# Shaping a nanobody against a Bacillus DUF2513 protein

An asparagine on a loop marks the binding site on our target, a DUF2513 domain-containing protein from Bacillus. Its amide can both donate and accept hydrogen bonds, while a nearby helix offers hydrophobic and acidic side chains.

Target sequence: MKRNIELQKEILLFLEEKEDIKPLPVECMNLPSITVEDTTDPNFIPLFYQVKLLKEEGLIEANISNGDCHTVFNLTSSGQDKVQFIKNDTLFNRTLDVFKKQALPITITLLADYAKSGSVILTV

Starting nanobody: EVQLVESGGGLVQAGESLRLSCAASGSDFRKLSFGWYRQPPGKQREGVAAITIRSYPMYAESVKGRFAISKANAKNTVYLQMNSLRPEDTAVYYCKVTEGYRLYWGQGTQVTVSS

Co-folded model of the target and the binder:
């Protein structure tokens, strides 16, 4: 399973407008790039994987457990900072193209930080 | 309990337009998130467009620039404007709404695009 930057963008945009702090099953997000009807859907694991990556990056709050119930809550403070960049489709796509052409590591965090500061800070 | 009524499907020729409607009742419409999904003949259901509670639209790559989703809070209705229709857009189109843990699907409306 690979990082899907476009699906991660959609998840962040959806969660920014979530107006409560209650857990939401990942299949209940309305996302244009993926359809998940229930936890037996073959698309459930691919969607869950992107949620896991966003949580590990510190951008969202989510409940992740082995195999059973997977829910999303909200953006973290860091996720709120990054989401402002991705709302500008032109800037997002230009930044993504720069990273692709220069073979830079592609994460939401790195793209957003580049767009904000005009530079990339790579940490090992 | 949210009730969904889809309408606006039909038979059209390639290059023409249709507008689908999804009317929702039984809940505070302003607080609902909506998506349009479609099932082409013999294929799995796929995403088309979604709209956030504050009316931020998102689109599948295959429909960007041709389809427009909108949310009319005063009419309790979500629309999908489908322009420049292609034969591959032929599908049953479904409205999906989420209210907390509750997930509601419409019955579907058939869109057929002839060449």
């Amino acid at each position: 399973m690979k990082r899907n930057i476009e699906l991660q963008k959609e998840i962040l945009l959806f969660l920014e407008e979530k107006e409560d702090i209650k857990p939401l099953p990942v299949e209940c997000m309305n996302l244009p790039s993926i359809t998940v009807e229930d936890t037996t859907d073959p698309n459930f694991i691919p969607l869950f994987y992107q949620v896991k990556l966003l949580k590990e990056e510190g951008l969202i709050e989510a409940n992740i457990s082995n195999g059973d119930c997977h829910t999303v809550f909200n953006l973290t403070s860091s996720g709120q900072d990054k989401v402002q960049f991705i709302k500008n489709d032109t800037l997002f796509n230009r930044t993504l193209d720069v990273f692709k052409k220069q073979a830079l590591p592609i994460t939401i965090t790195l793209l957003a930080d580049y767009a904000k500061s005009g530079s990339v800070i790579l940490t090992v | 309990e949210v009730q969904l009524v889809e309408s606006g499907g039909g038979l059209v020729q390639a290059g023409e337009s249709l507008r689908l409607s999804c009317a929702a009742s039984g809940s505070d419409f302003r607080k609902l998130s909506f998506g349009w999904y479609r099932q082409p003949p013999g294929k799995q259901r796929e995403g088309v467009a979604a709209i956030t509670i504050r009316s931020y639209p998102m689109y599948a790559e295959s429909v960007k620039g041709r389809f427009a989703i909108s949310k009319a809070n005063a009419k309790n209705t979500v629309y999908l404007q489908m322009n420049s229709l292609r034969p591959e857009d032929t599908a049953v189109y479904y409205c999906k709404v989420t209210e907390g843990y509750r997930l509601y699907w419409g019955q579907g409306t058939q869109v057929t695009v002839s060449s």

Residues are numbered sequentially along each chain, not by an antibody scheme. Every structure and change in binding described here is computed, and none is measured.

Initially, the binder's S33 in CDR1 and Y37 in the framework hydrogen-bond to that asparagine, N30. CDR2 meets the target helix around L13 and E17, and CDR3 reaches target P25, E27 and C28. Each candidate carries substitutions in the binder and is compared with the reference, the best design so far.

## 1. S33Y

S33Y is predicted to be damaging. Serine hydrogen-bonds to target N30 through both backbone and side chain, whereas the tyrosine candidate has no reliable placement on the target. The ring probably needs more room than this site offers.

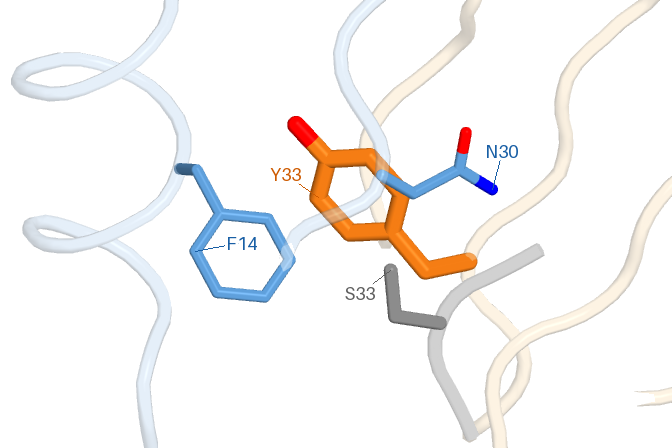
S33Y is shown near target F14 and N30, with the old side chain gray, the new one orange and target residues blue. Each close-up shows one of several predicted models, with close polar atoms joined by dashes; the text goes by what most predictions agree on, which may be fewer bonds.

## 2. F34T and T52Y

With F34T and T52Y, the nanobody is predicted to bind worse. In the reference, F34 only grazes target N30, while T52 rests against target E17 and hydrogen-bonds to it. The new complex is too uncertain to interpret, and either substitution could be responsible.

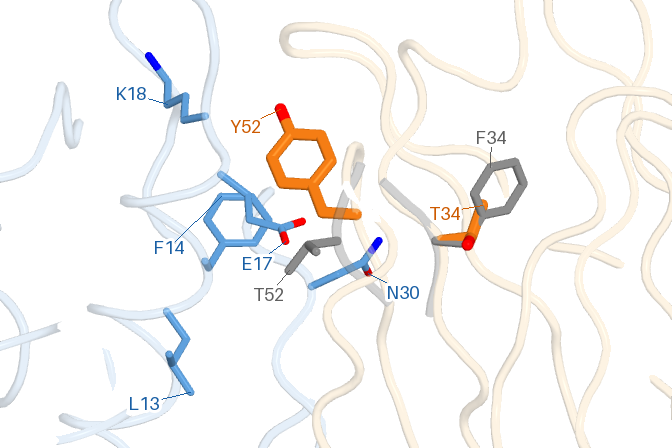
T52Y and F34T appear with target L13, F14, E17 and N30.

## 3. T52L and G100N

Combining T52L with G100N is predicted to be advantageous, and both enter the reference. Leucine gives up the hydrogen bond to target E17 but lies against L13, F14 and E17 on the helix. Binder position 100 loses a faint contact with target L24, and the hydrogen bonds from binder Y37 to target N30 and from binder K96 to target E27 disappear. Better hydrophobic packing plausibly outweighs these losses, although leucine's effect is not isolated.

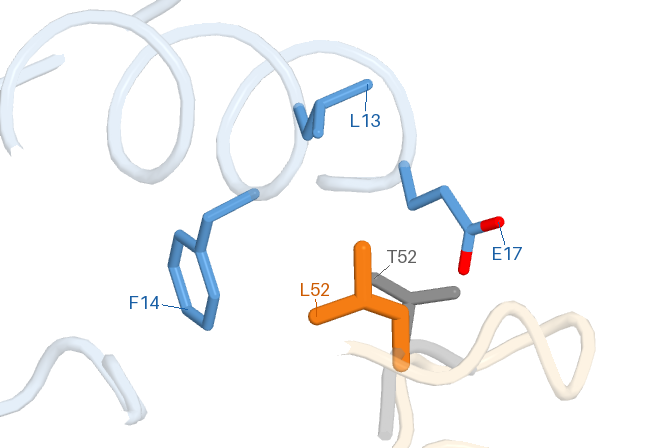
T52L is drawn beside target L13, F14 and E17.

## 4. F34R and L103H

The pair F34R and L103H is predicted to be severely damaging. Binder L103 in CDR3 ordinarily leans on target C28 and E37, but this candidate yields no dependable complex. Both substitutions make hydrophobic positions more polar, and their effects cannot be separated.

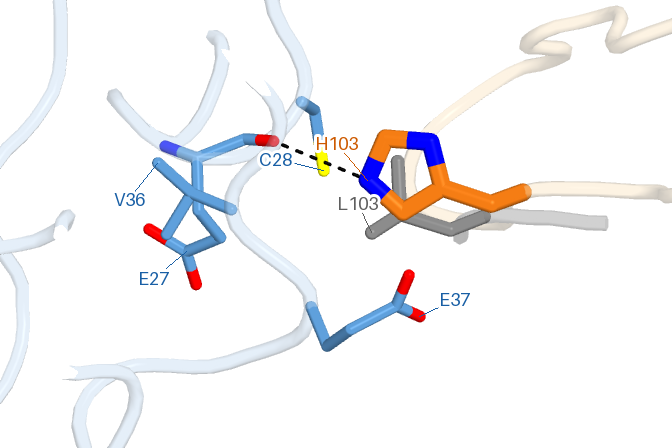
L103H is shown with target E27, C28, V36 and E37.

## 5. F34S

A nanobody carrying F34S alone is predicted to bind far worse. Its placement becomes uncertain, which the marginal contact between F34 and target N30 hardly explains. This position usually faces the nanobody core, so the ring may support CDR1 from within.

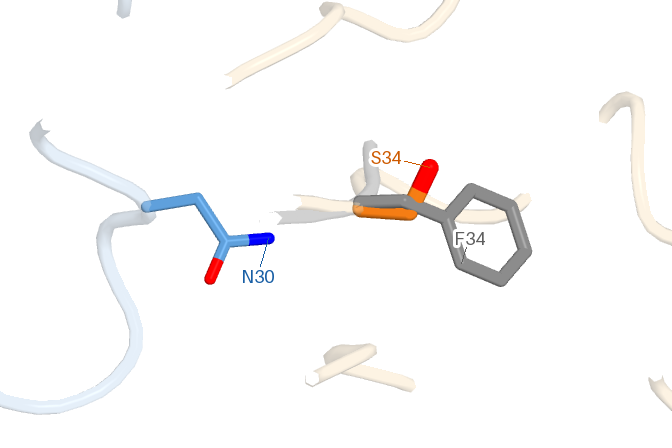
F34S appears near target N30.

## 6. S33T and T98V

S33T with T98V is predicted to be highly damaging. In the reference, S33 hydrogen-bonds to target N30, and T98 to the backbone of target C28. The new contacts cannot be assigned. Threonine's extra methyl may crowd the first site, and valine lacks a hydroxyl for the second.

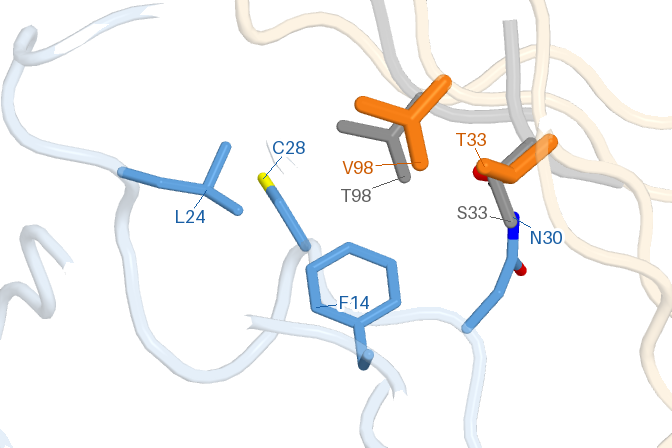
S33T and T98V are drawn among target F14, L24, C28 and N30.

## 7. M58L and L103F

M58L and L103F are predicted to be tolerated, with no clear gain, so the reference stands. In CDR2, L58 keeps methionine's contacts with target E10 and P32 but loses L13. F103 adds target E27 to its neighbours. Elsewhere, new contacts form with target N30 and T35, while a hydrogen bond to target P23 is lost. These changes may roughly cancel.

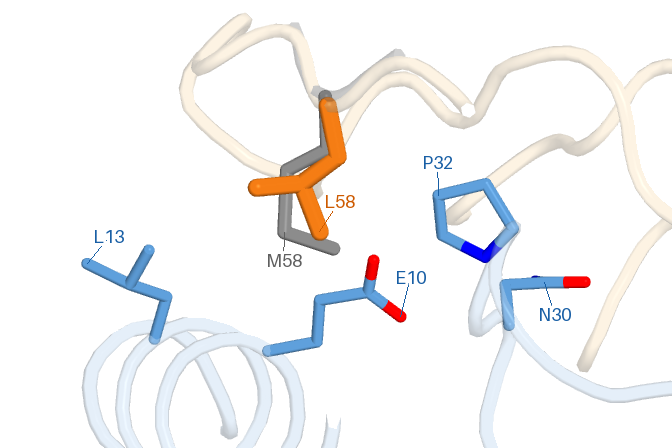
M58L is shown with target E10, L13, N30 and P32.

## 8. A50R

The A50R candidate is predicted to bind much worse. Alanine's methyl group in CDR2 sits against target N30, and with arginine no convincing complex emerges. A long, charged side chain probably cannot fit there.

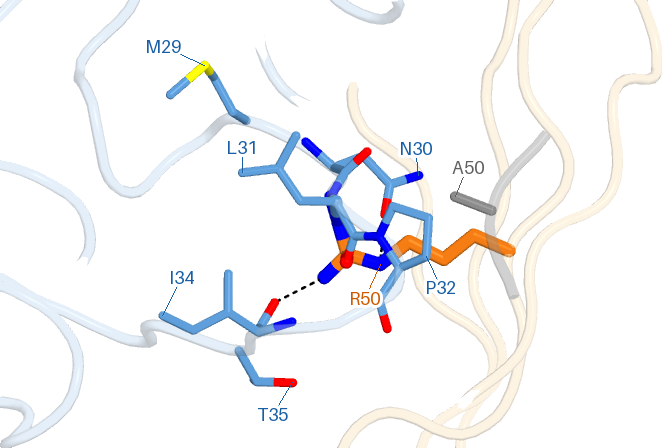
A50R appears beside target loop residues including N30, L31 and P32.

## 9. L52Y

L52Y is predicted to be strongly damaging. Leucine nestles against target L13, F14 and E17, whereas tyrosine leaves the binding geometry unresolved. The patch seems to suit a medium-sized hydrophobic group, with threonine covering less of it and tyrosine being too bulky.

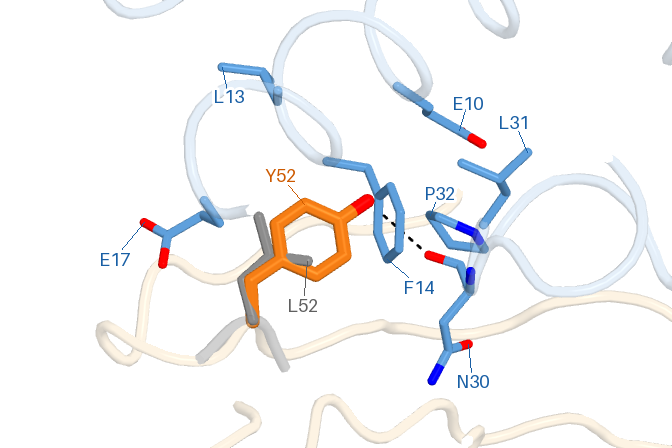
L52Y is drawn with target residues including L13, F14, E17 and N30.

## 10. R54G and Y101N

With R54G and Y101N, the nanobody is predicted to bind about as well as the reference, and neither is kept. Glycine preserves the backbone hydrogen bond to target E17 but loses arginine's packing there and its salt bridge to target E19. N101 still touches target P25 and hydrogen-bonds to the P23 backbone, with less packing than tyrosine. Neither large side chain appears essential in this pairing.

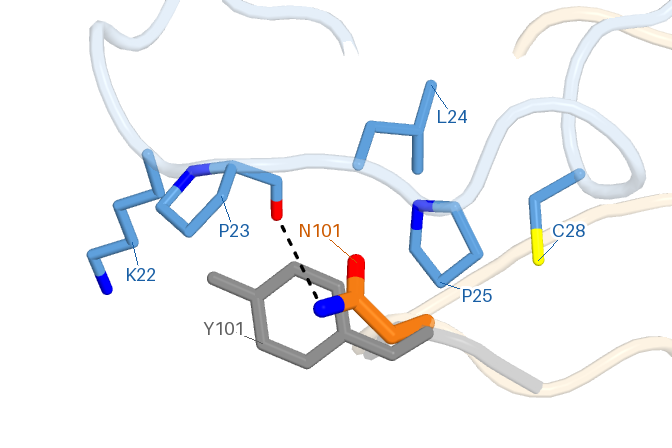
Y101N is shown near target P23, L24 and P25.

## 11. S55Y and V97Y

Together, S55Y and V97Y are predicted to be very damaging. S55 only brushes target E17, V97 has no lasting target contact, and the candidate cannot be placed reliably. The contacts offer no explanation, though added bulk might distort the binder itself.

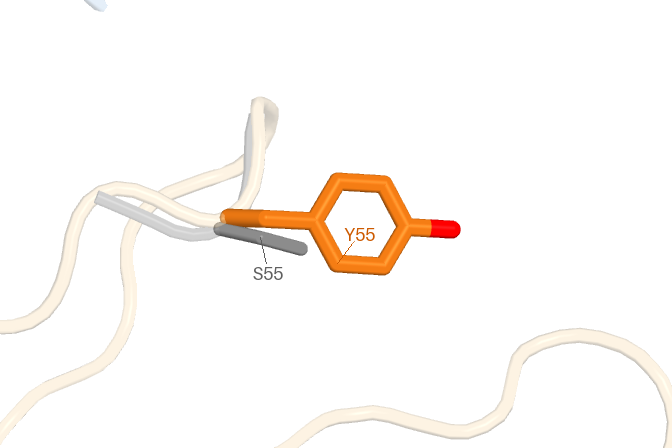
S55Y is shown with no target residue close enough to draw.

## 12. Y59A and K96E

The candidate with Y59A and K96E is predicted to bind far worse. Beforehand, Y59 lightly touches target P32, and K96 skims target E27, M29, N30 and V36. Afterwards, the arrangement is uncertain. The new glutamate might repel target E27, but losing the tyrosine could also matter.

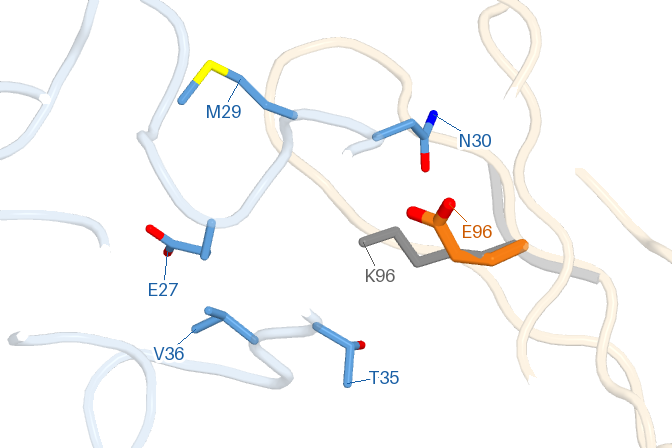
K96E, overlaid on the reference pose, appears with target E27, M29, N30 and V36.

## 13. S33Y and F34L

S33Y paired with F34L is predicted to be severely damaging. No trustworthy arrangement replaces serine's hydrogen bonds and phenylalanine's glancing contact with target N30. A smaller neighbour evidently does not rescue the tyrosine.

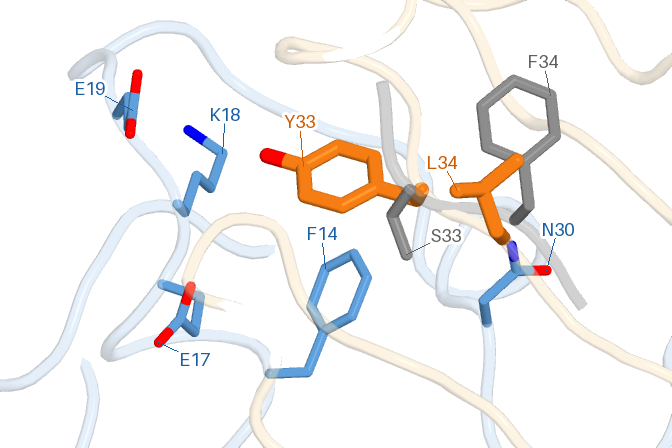
S33Y and F34L are drawn near target F14, E17 and N30.

## 14. R54N

With R54N, the nanobody is predicted to bind worse. Arginine engages target E17 and E19, while asparagine's contacts cannot be established. Losing the salt bridge is an incomplete explanation, because glycine also loses it and is tolerated alongside Y101N. Glycine's backbone flexibility may make the difference.

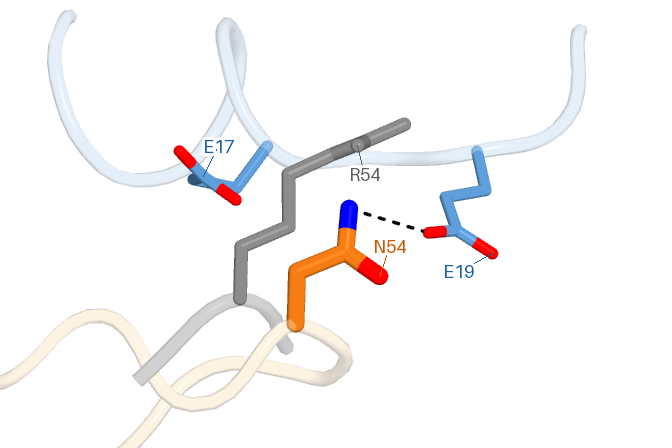
R54N appears with target E17 and E19.

## 15. Y101S and L103A

Y101S and L103A are predicted to be advantageous, and both are carried forward. S101 retains the hydrogen bond to the target P23 backbone but sheds tyrosine's packing along P23 to P25. A103 stays against target C28 and leaves E37. Meanwhile, binder K96 gains contact with target C28 and a hydrogen bond to the E27 backbone, and binder R45 settles against target T35. Smaller side chains may let CDR3 seat more closely.

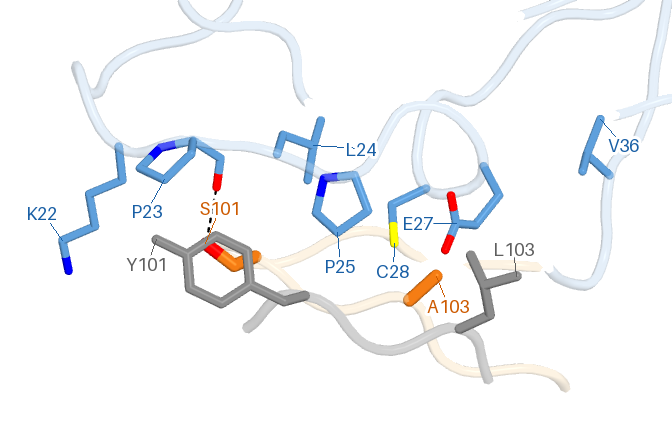
Y101S and L103A are shown with target P23, L24, P25, E27 and C28.

## 16. E99D

The E99D candidate is predicted to bind better and becomes the reference. Glutamate has no persistent target contact, aspartate only grazes target L24, and binder S101 loses its hydrogen bond to target P23. These contacts do not explain the gain. The shorter side chain perhaps alters the shape of CDR3.

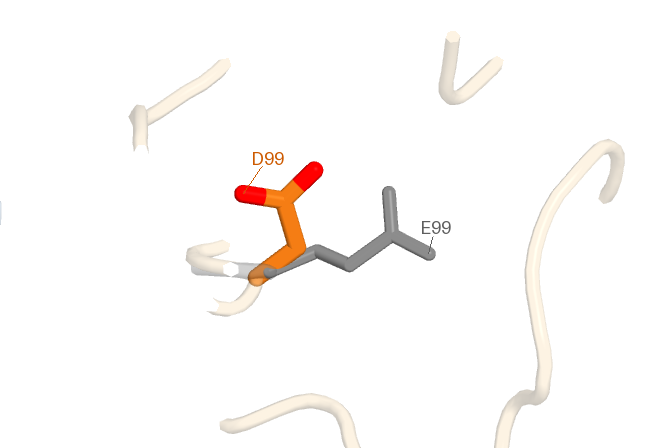
E99D is shown without target residues, as none lies close enough.

## 17. S33R

S33R is predicted to be highly damaging. Serine's hydrogen bonds to target N30 give way to an ill-defined complex. Arginine can donate hydrogen bonds too, but is probably too long for this close approach.

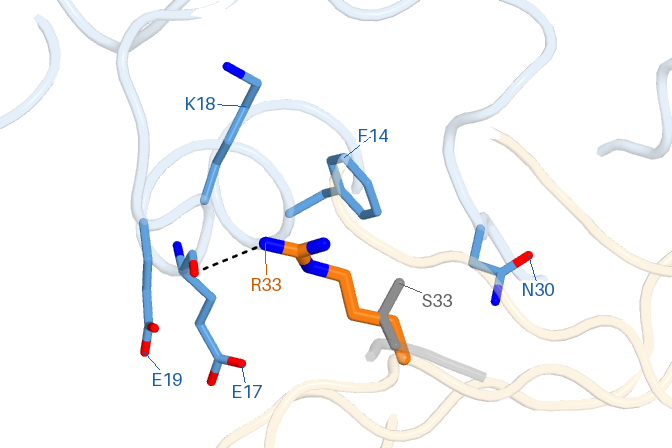
S33R is drawn near target F14, E17, E19 and N30.

## 18. S33N and R54K

With S33N and R54K, the nanobody is predicted to bind worse. N33 keeps the hydrogen bonds to target N30 and adds contact with target F14. K54 still engages target E17 but loses the E19 salt bridge and a hydrogen bond to the target E16 backbone. Either these losses or asparagine's extra bulk could be responsible.

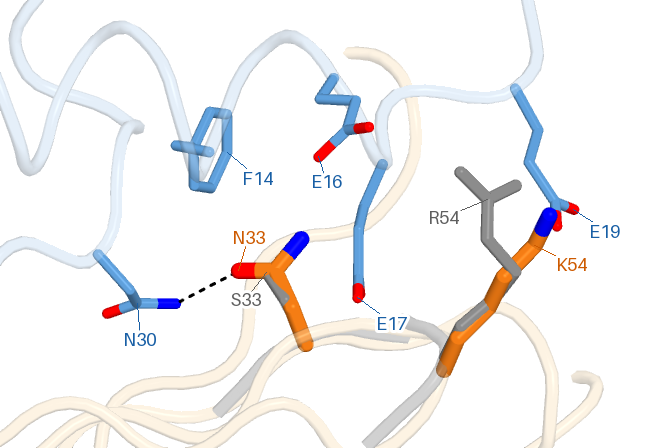
R54K and S33N appear with target F14, E16, E17, E19 and N30.

## What this target wants from a binder

The best design is candidate 16, carrying T52L, E99D, G100N, Y101S and L103A. It is predicted to bind far better than the starting nanobody, with moderate confidence in its modelled interface.

Final sequence: EVQLVESGGGLVQAGESLRLSCAASGSDFRKLSFGWYRQPPGKQREGVAAILIRSYPMYAESVKGRFAISKANAKNTVYLQMNSLRPEDTAVYYCKVTDNSRAYWGQGTQVTVSS

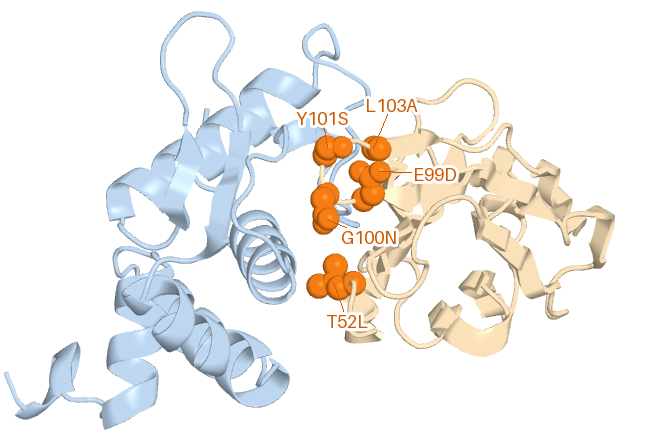
The final complex shows the target in pale blue, the binder in pale orange and the substituted side chains as orange spheres.

The predictions favor a close fit around target N30, with hydrogen bonds from binder S33, Y37, T98 and the G35 backbone, and a small A50 alongside. Against the target helix, they favor an aliphatic leucine at binder position 52, accompanied by Y56 and M58, while R54 reaches target E16, E17 and E19. In CDR3, they favor keeping K96 against the target backbone, aspartate at 99, and small side chains at 101 and 103 together.

They argue against bulk at binder positions 33 and 50, tyrosine at 52, asparagine at 54, and replacing F34, even though it scarcely meets the target. Reversing the charge at 96 or removing the hydroxyl at 98 also looks risky, although that evidence comes only from paired substitutions.